Engineer: The target is a bacterial ferrous iron transporter FeoA-like domain-containing protein: MVLSKIDKGKEVTLRNIMGGRGIRSRLYSMGLIPGVKFTVLNENSSGPVMISLKDSRLAIGRGMAQKIVVD

The starting binder is a nanobody: EVQLVESGGGLVQPGRSLTLSCAASGFTVKDIDMTWYRQAPGKQRELVAFIVLGIIYSADSVKGRFTISRDNAKNSIYLQMNSLRPEDTALYYCAAQRIPYVGGSPPGKYWGQGTQVTVSS

In silico complex, binder last:
């Protein structure tokens, strides 16, 4: 399932990133690598997906969130 | 100039309640990741609660007892602390940061000076 469809409050594990080297590099630099666990903080909406990764909060643009596969 | 000023700390008995305030100036709290932290002497700083865009989180150690809230009209956040325990004794302070976007530049983080909470008989 893609990150952009995950409900608020769910803890998910990153499985894969669809798309090119640029998107993958940006996500990896923020610690969003396969196997990492994080929690979705906001309602499924048209705006950015906000997540809690360890003690940090990050915003992920919806276009990029549609390319992130989680389970 | 950005400033965060905490208030409302004090000495209280176990089981009592206390409300902390964090007044912000130089920015609007509405769109900012606002976080309460605490640090007891000799211990690592601990995240207590955060609020951002209406999303609220409280750490497991205080869940059900502490609640963060925001008042946009007063440009302030609050920490309602109920059923206080001696282990809640710490310096409490707030922090503010714009939420970093993946691929964007890391934003600065601002800290208040803190307000002391002491829970003792």
């Amino acid at each position: 399932m893609v990150l952009s469809k995950i409900d608020k409050g769910k803890e998910v594990t990153l499985r894969n990133i669809m798309g090119g080297r640029g998107i993958r590099s940006r996500l990896y630099s923020m610690g969003l690598i396969p196997g990492v666990k994080f929690t979705v903080l906001n309602e499924n909406s048209s705006g950015p997906v906000m997540i809690s990764l360890k003690d940090s909060r990050l915003a992920i643009g919806r276009g990029m969130a549609q390319k992130i596969v989680v389970d | 100039e950005v400033q965060l000023v905490e208030s409302g700390g004090g000495l209280v008995q176990p089981g009592r309640s206390l409300t902390l305030s964090c007044a912000a100036s130089g920015f609007t709290v509405k769109d900012i990741d606002m976080t309460w932290y605490r640090q007891a002497p000799g211990k690592q700083r601990e995240l207590v609660a955060f609020i951002v865009l209406g999303i609220i989180y409280s750490a497991d150690s205080v869940k059900g007892r502490f609640t963060i809230s925001r008042d946009n009209a007063k440009n302030s956040i609050y920490l309602q602390m109920n059923s206080l325990r001696p282990e809640d004794t710490a310096l409490y302070y707030c922090a503010a940061q714009r939420i970093p976007y993946v691929g964007g530049s890391p934003p600065g983080k601002y800290w208040g000076q803190g307000t002391q909470v002491t829970v003792s008989s």

How does it sit?

Analyst: All structures and outcomes here are computed, with no binder made or measured. Numbering is sequential along each chain, not an antibody scheme.

In the binder's CDR3, P100 and V102 form backbone hydrogen bonds with target strand residue A59. I99 lies against target M50 and R57 through A59, Y101 against target P48 and A59, and V102 against the target's helical R26, L27, M30 and M64. In CDR1, D33 makes a salt bridge and T35 a hydrogen bond to target R57. CDR2's F50, L53 and I55 together cover target L41, N42, M50 and R57.

Engineer: What happens with binder mutations I to L at position 55, I to F at 99, Y to T at 101 and G to R at 103?

Analyst: Predicted affinity falls sharply. Three packing residues change together, and the variant has no reliable pose to reveal which matters.

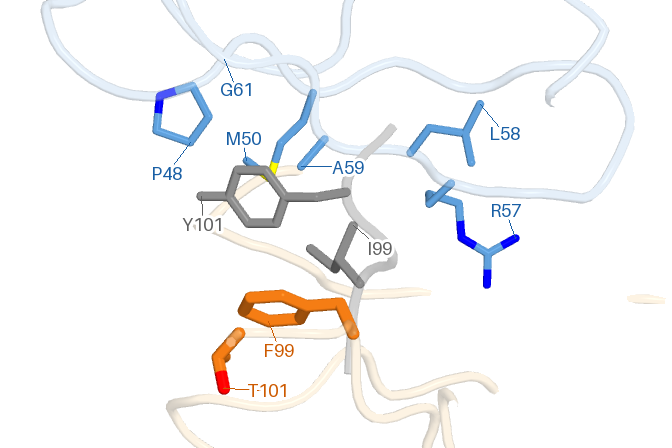
I to F at 99 and Y to T at 101, overlaid on the earlier pose near target P48, M50 and A59, with old side chains gray, new orange and target blue. Here and below, any dashes link polar atoms that lie close in one sampled model; the text goes by what most predictions agree on, which may be fewer bonds.

Engineer: And P to A at position 100 with Y to S at 101?

Analyst: That comes out far behind in the prediction, again without a dependable pose. Losing proline's rigidity or tyrosine's packing against target P48 and A59 may unsettle the loop.

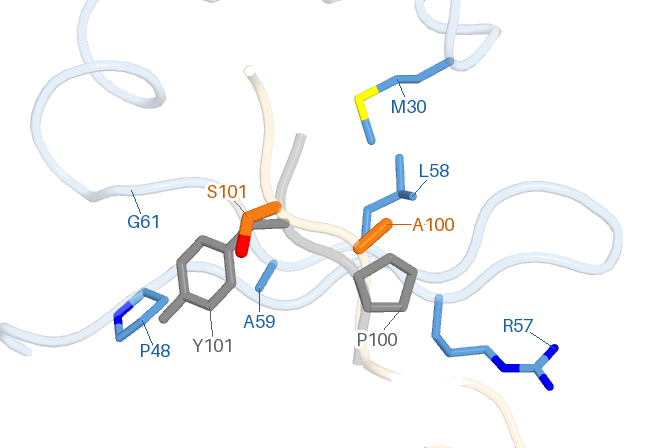
P to A at 100 and Y to S at 101, near target P48 and A59.

Engineer: What about P to H at position 100?

Analyst: Predicted affinity rises, making this the incumbent, the design that subsequent variants build on. Histidine keeps the backbone bond to target A59 and adds packing against target M30 and L58, which probably explains the gain. Binder V52 and I55 also reach target M50, while I99 and V102 shed some contacts.

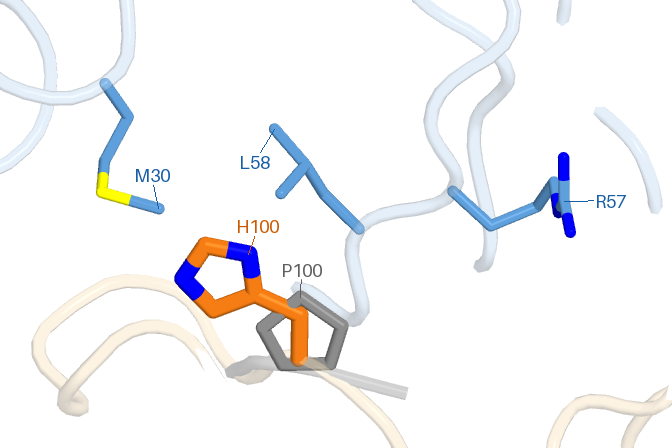
P to H at 100, near target M30, R57 and L58.

Engineer: How about D to E at position 33, Y to W at 101, V to A at 102 and G to Q at 104?

Analyst: The set is predicted to be helpful and carries forward. The longer E33 keeps the salt bridge and now also rests against target R57. W101 still covers target P48 and A59. A102 retains its backbone bond and target I60 but leaves target M30 and M64, while Q104 grazes that M30. No single mutation can take the credit.

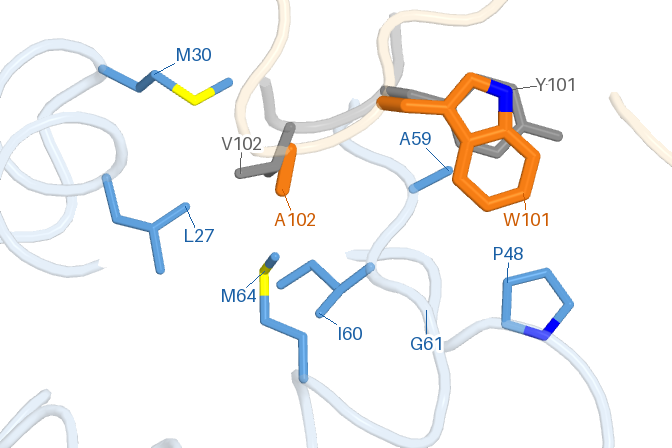
V to A at 102 and Y to W at 101, near target P48, A59 and I60.

Engineer: K to S at position 30 with I to T at 56?

Analyst: Predicted affinity holds about level, so the incumbent stays. Neither position steadily touches the target, before or after.

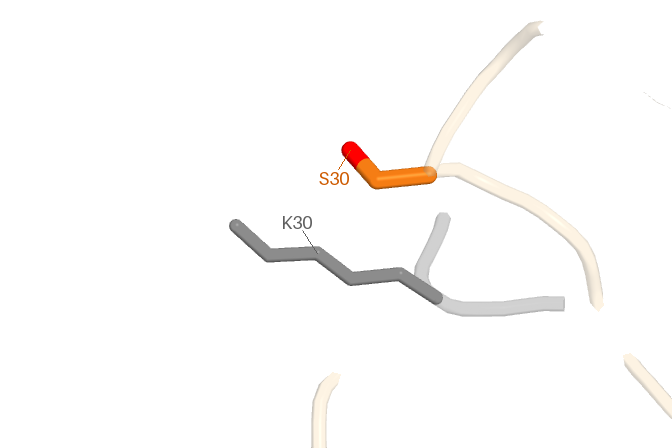
K to S at 30, with the old binder overlaid on the new pose.

Engineer: What do V to Y at position 52 and H to L at 100 do?

Analyst: They are predicted to be very harmful. Y52 still meets target M50, and L100 keeps histidine's partners, so the contacts don't explain the drop.

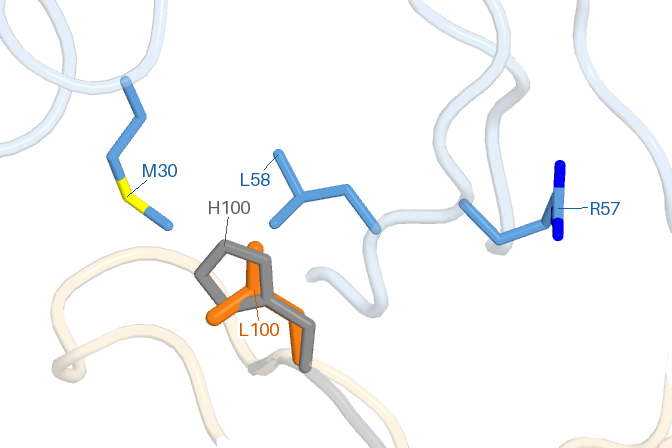
H to L at 100, near target M30, R57 and L58.

Engineer: And F to R at position 50 with I to V at 55?

Analyst: Predicted affinity falls. R50 gives up target L41 and brings a positive charge beside target R57, while the shorter V55 loses target M50. Repulsion and thinner packing could both contribute.

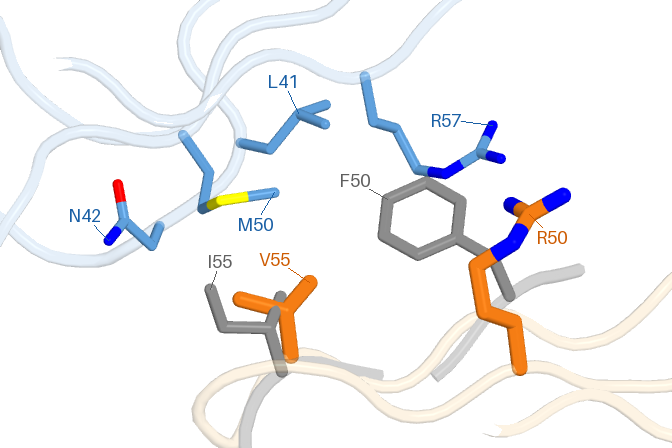
F to R at 50 and I to V at 55, near target L41, M50 and R57.

Engineer: K to S at position 30 alone?

Analyst: It is predicted to be harmless but offers no gain, and isn't kept. Neither side chain holds a target contact.

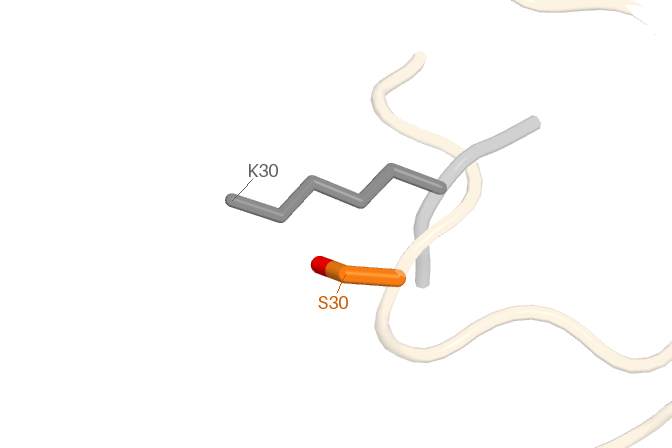
K to S at 30, with no target residue nearby.

Engineer: What of L to R at position 53 with G to E at 108?

Analyst: The prediction roughly ties with the incumbent. L53 only brushes target P48 and M50, and arginine still brushes the former, so there seems little to lose. Position 108 stays out of steady contact.

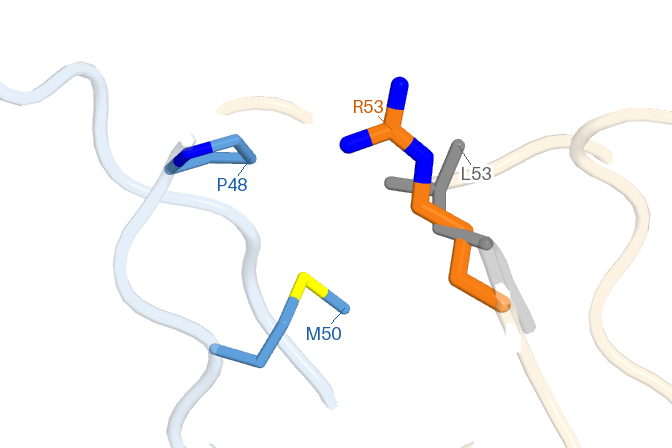
L to R at 53, near target P48 and M50.

Engineer: I to W at position 32 with I to T at 56?

Analyst: This comes out ahead in the prediction and becomes the incumbent. Neither position has a lasting target contact to explain why. T56 appears in an earlier neutral pair, so W32 is the likelier contributor, perhaps through loop shape.

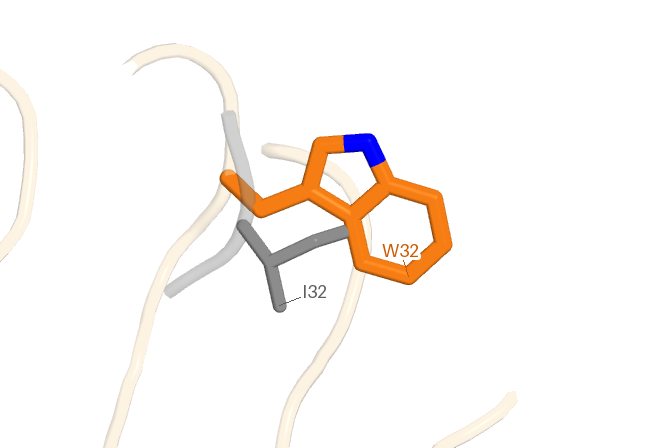
I to W at 32, with no target residue nearby.

Engineer: How does L to R at position 53 fare with G to D at 54?

Analyst: Predicted affinity is essentially unchanged, and neither is adopted. Position 53 trades target M50 for P48, possibly an even exchange, while 54 remains unengaged.

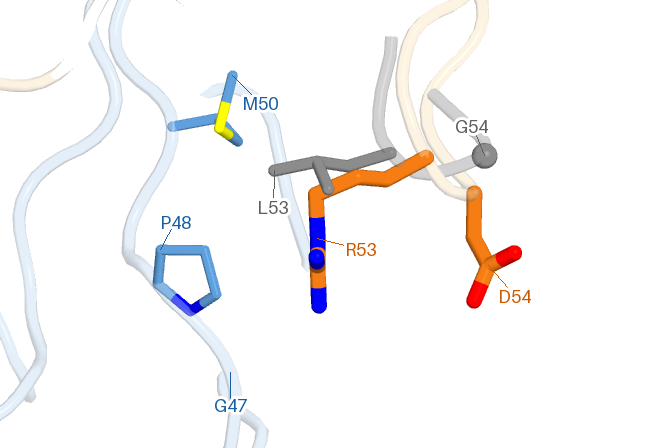
L to R at 53 and G to D at 54, near target G47, P48 and M50.

Engineer: And F to L at position 50 with I to F at 55?

Analyst: The pair is predicted to be harmful. L50 keeps target R57 but loses target L41, and F55 loses target M50. Both remain hydrophobic, suggesting that shape matters on this patch too.

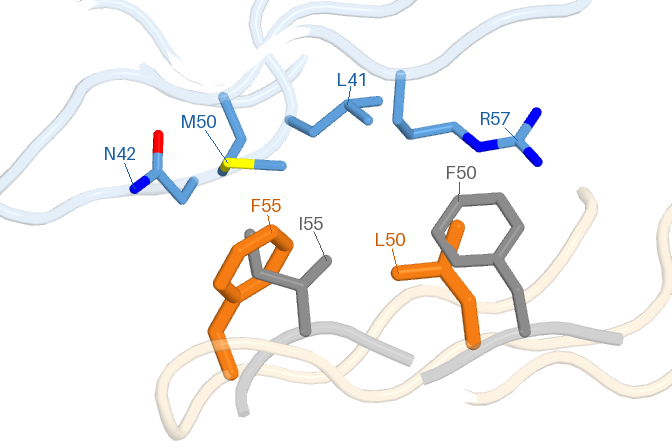
F to L at 50 and I to F at 55, near target L41, M50 and R57.

Engineer: Y to G at position 57 with R to E at 98?

Analyst: Predicted affinity rises, and both join the incumbent. Neither binder position steadily meets the target, before or after. A more negative binder might suit this positively charged target, but the contacts leave the cause open.

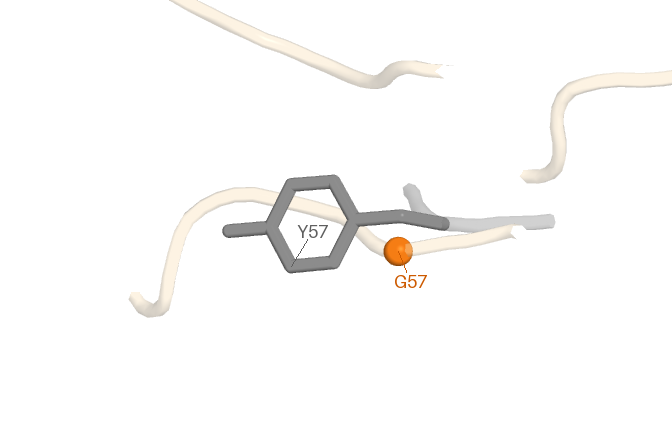
Y to G at binder position 57, with no target residue nearby.

Engineer: What about H to M at position 100 with G to Y at 103?

Analyst: That variant comes out behind in the prediction. M100 preserves histidine's contacts, while position 103 goes from skimming target R26, L27 and M30 to leaning on target M64. Losing histidine's polar ring or glycine's flexibility may be the cost.

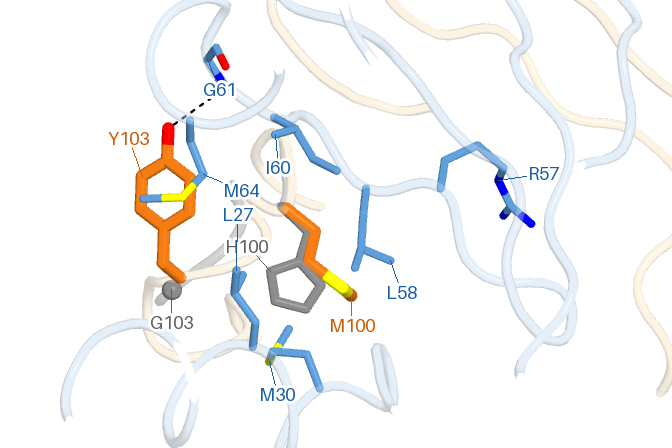
H to M at 100 and G to Y at 103, near target M30, L58 and M64.

Engineer: I to Y at position 99?

Analyst: Predicted affinity falls. Either residue only grazes target A59, and binder L53 gains contact with target P48, so the contacts offer no clear reason.

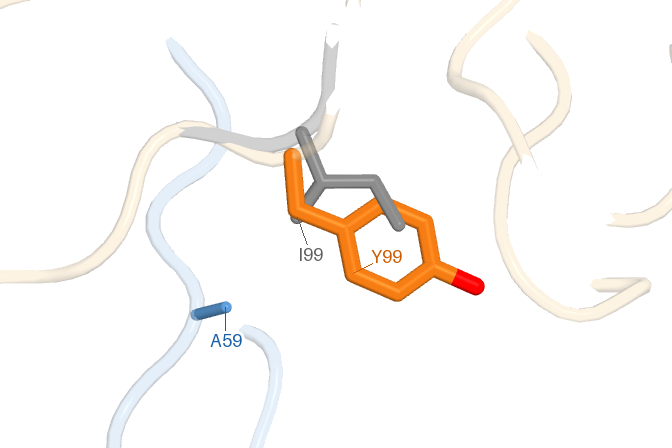
I to Y at 99, near target A59.

Engineer: How about V to T at position 52 with I to Y at 55?

Analyst: They come out far behind in the prediction. Position 52 shifts from target M50 to R57, while Y55 retains target L41, N42 and M50. Threonine's hydroxyl may suit methionine poorly, or tyrosine may be too bulky.

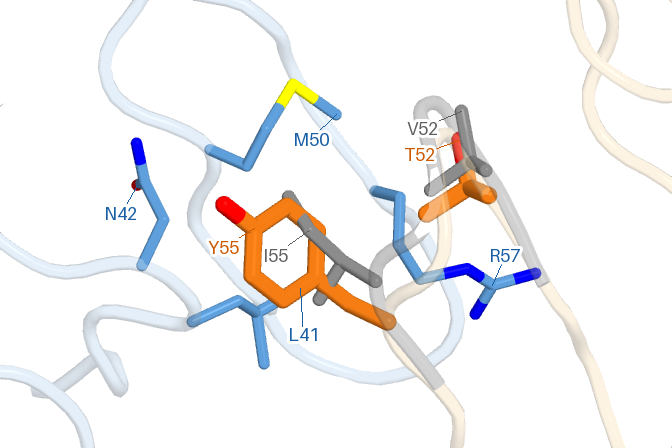
V to T at 52 and I to Y at 55, near target L41, M50 and R57.

Engineer: E to T at position 33, V to A at 52, G to D at 103 and Q to R at 104?

Analyst: Predicted affinity falls steeply. T33 loses the salt bridge to target R57, A52 hardly reaches target M50, and binder H100 leaves target M30. These losses plausibly outweigh D103's new packing against target R26 and M64. Position 104 still just skims target M30.

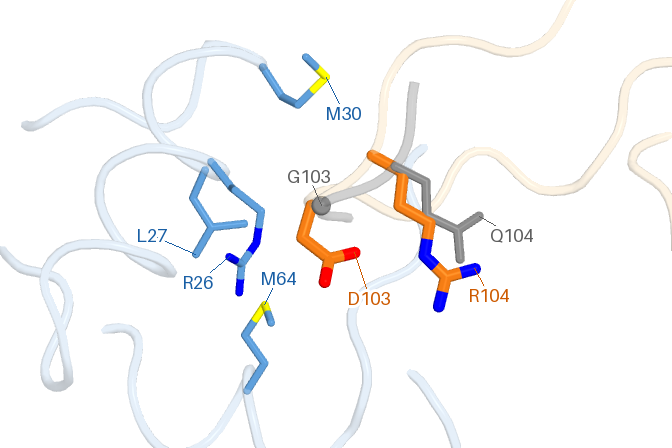
G to D at 103 and Q to R at 104, near target R26, M30 and M64.

Engineer: And F to L at position 50 with A to T at 102?

Analyst: This is predicted to be very harmful, with no trustworthy pose. The incumbent's A102 nestles against target M30, L58 and I60, where a branched, polar threonine may fit badly. L50 also appears in an earlier losing pair and may share the blame.

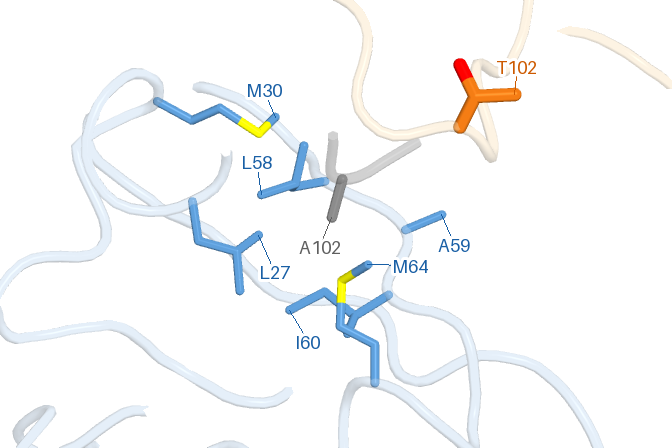
A to T at 102, overlaid on the earlier pose near target M30, L58 and I60.

Engineer: Which design is best overall?

Analyst: The incumbent, carrying W32, E33, T56, G57, E98, H100, W101, A102 and Q104, comes out far ahead of the start in the prediction, with a confidently modelled interface: EVQLVESGGGLVQPGRSLTLSCAASGFTVKDWEMTWYRQAPGKQRELVAFIVLGITGSADSVKGRFTISRDNAKNSIYLQMNSLRPEDTALYYCAAQEIHWAGQSPPGKYWGQGTQVTVSS

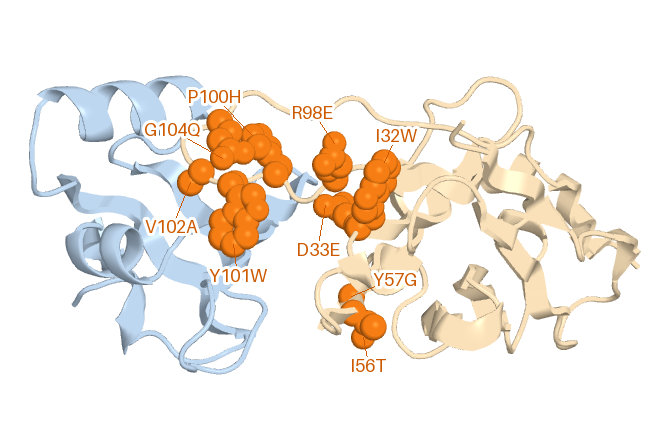
The final complex, with target pale blue, binder pale orange and side chains that differ from the start as orange spheres.

Engineer: What does this target want from a binder?

Analyst: The predictions favor a CDR3 whose backbone pairs with target A59 through positions 100 and 102. Histidine at 100, against target M30 and L58, is the only gain isolated by a single mutation. Grouped mutations suggest an aromatic at 101 over target P48, a small residue at 102, and glutamate at 33 for target R57. They also support hydrophobic F50, V52 and I55 across target L41 and M50. Away from the interface, the predictions favor keeping W32 with T56 and G57 with E98, while binder positions 30 and 53 appear tolerant.

They disfavor tyrosine at 99 and, with the blame less certain, positive charge beside target R57, loss of that salt bridge, leucine or methionine at 100, replacing G103, and changing the size or polarity of binder residues 50, 52 and 55.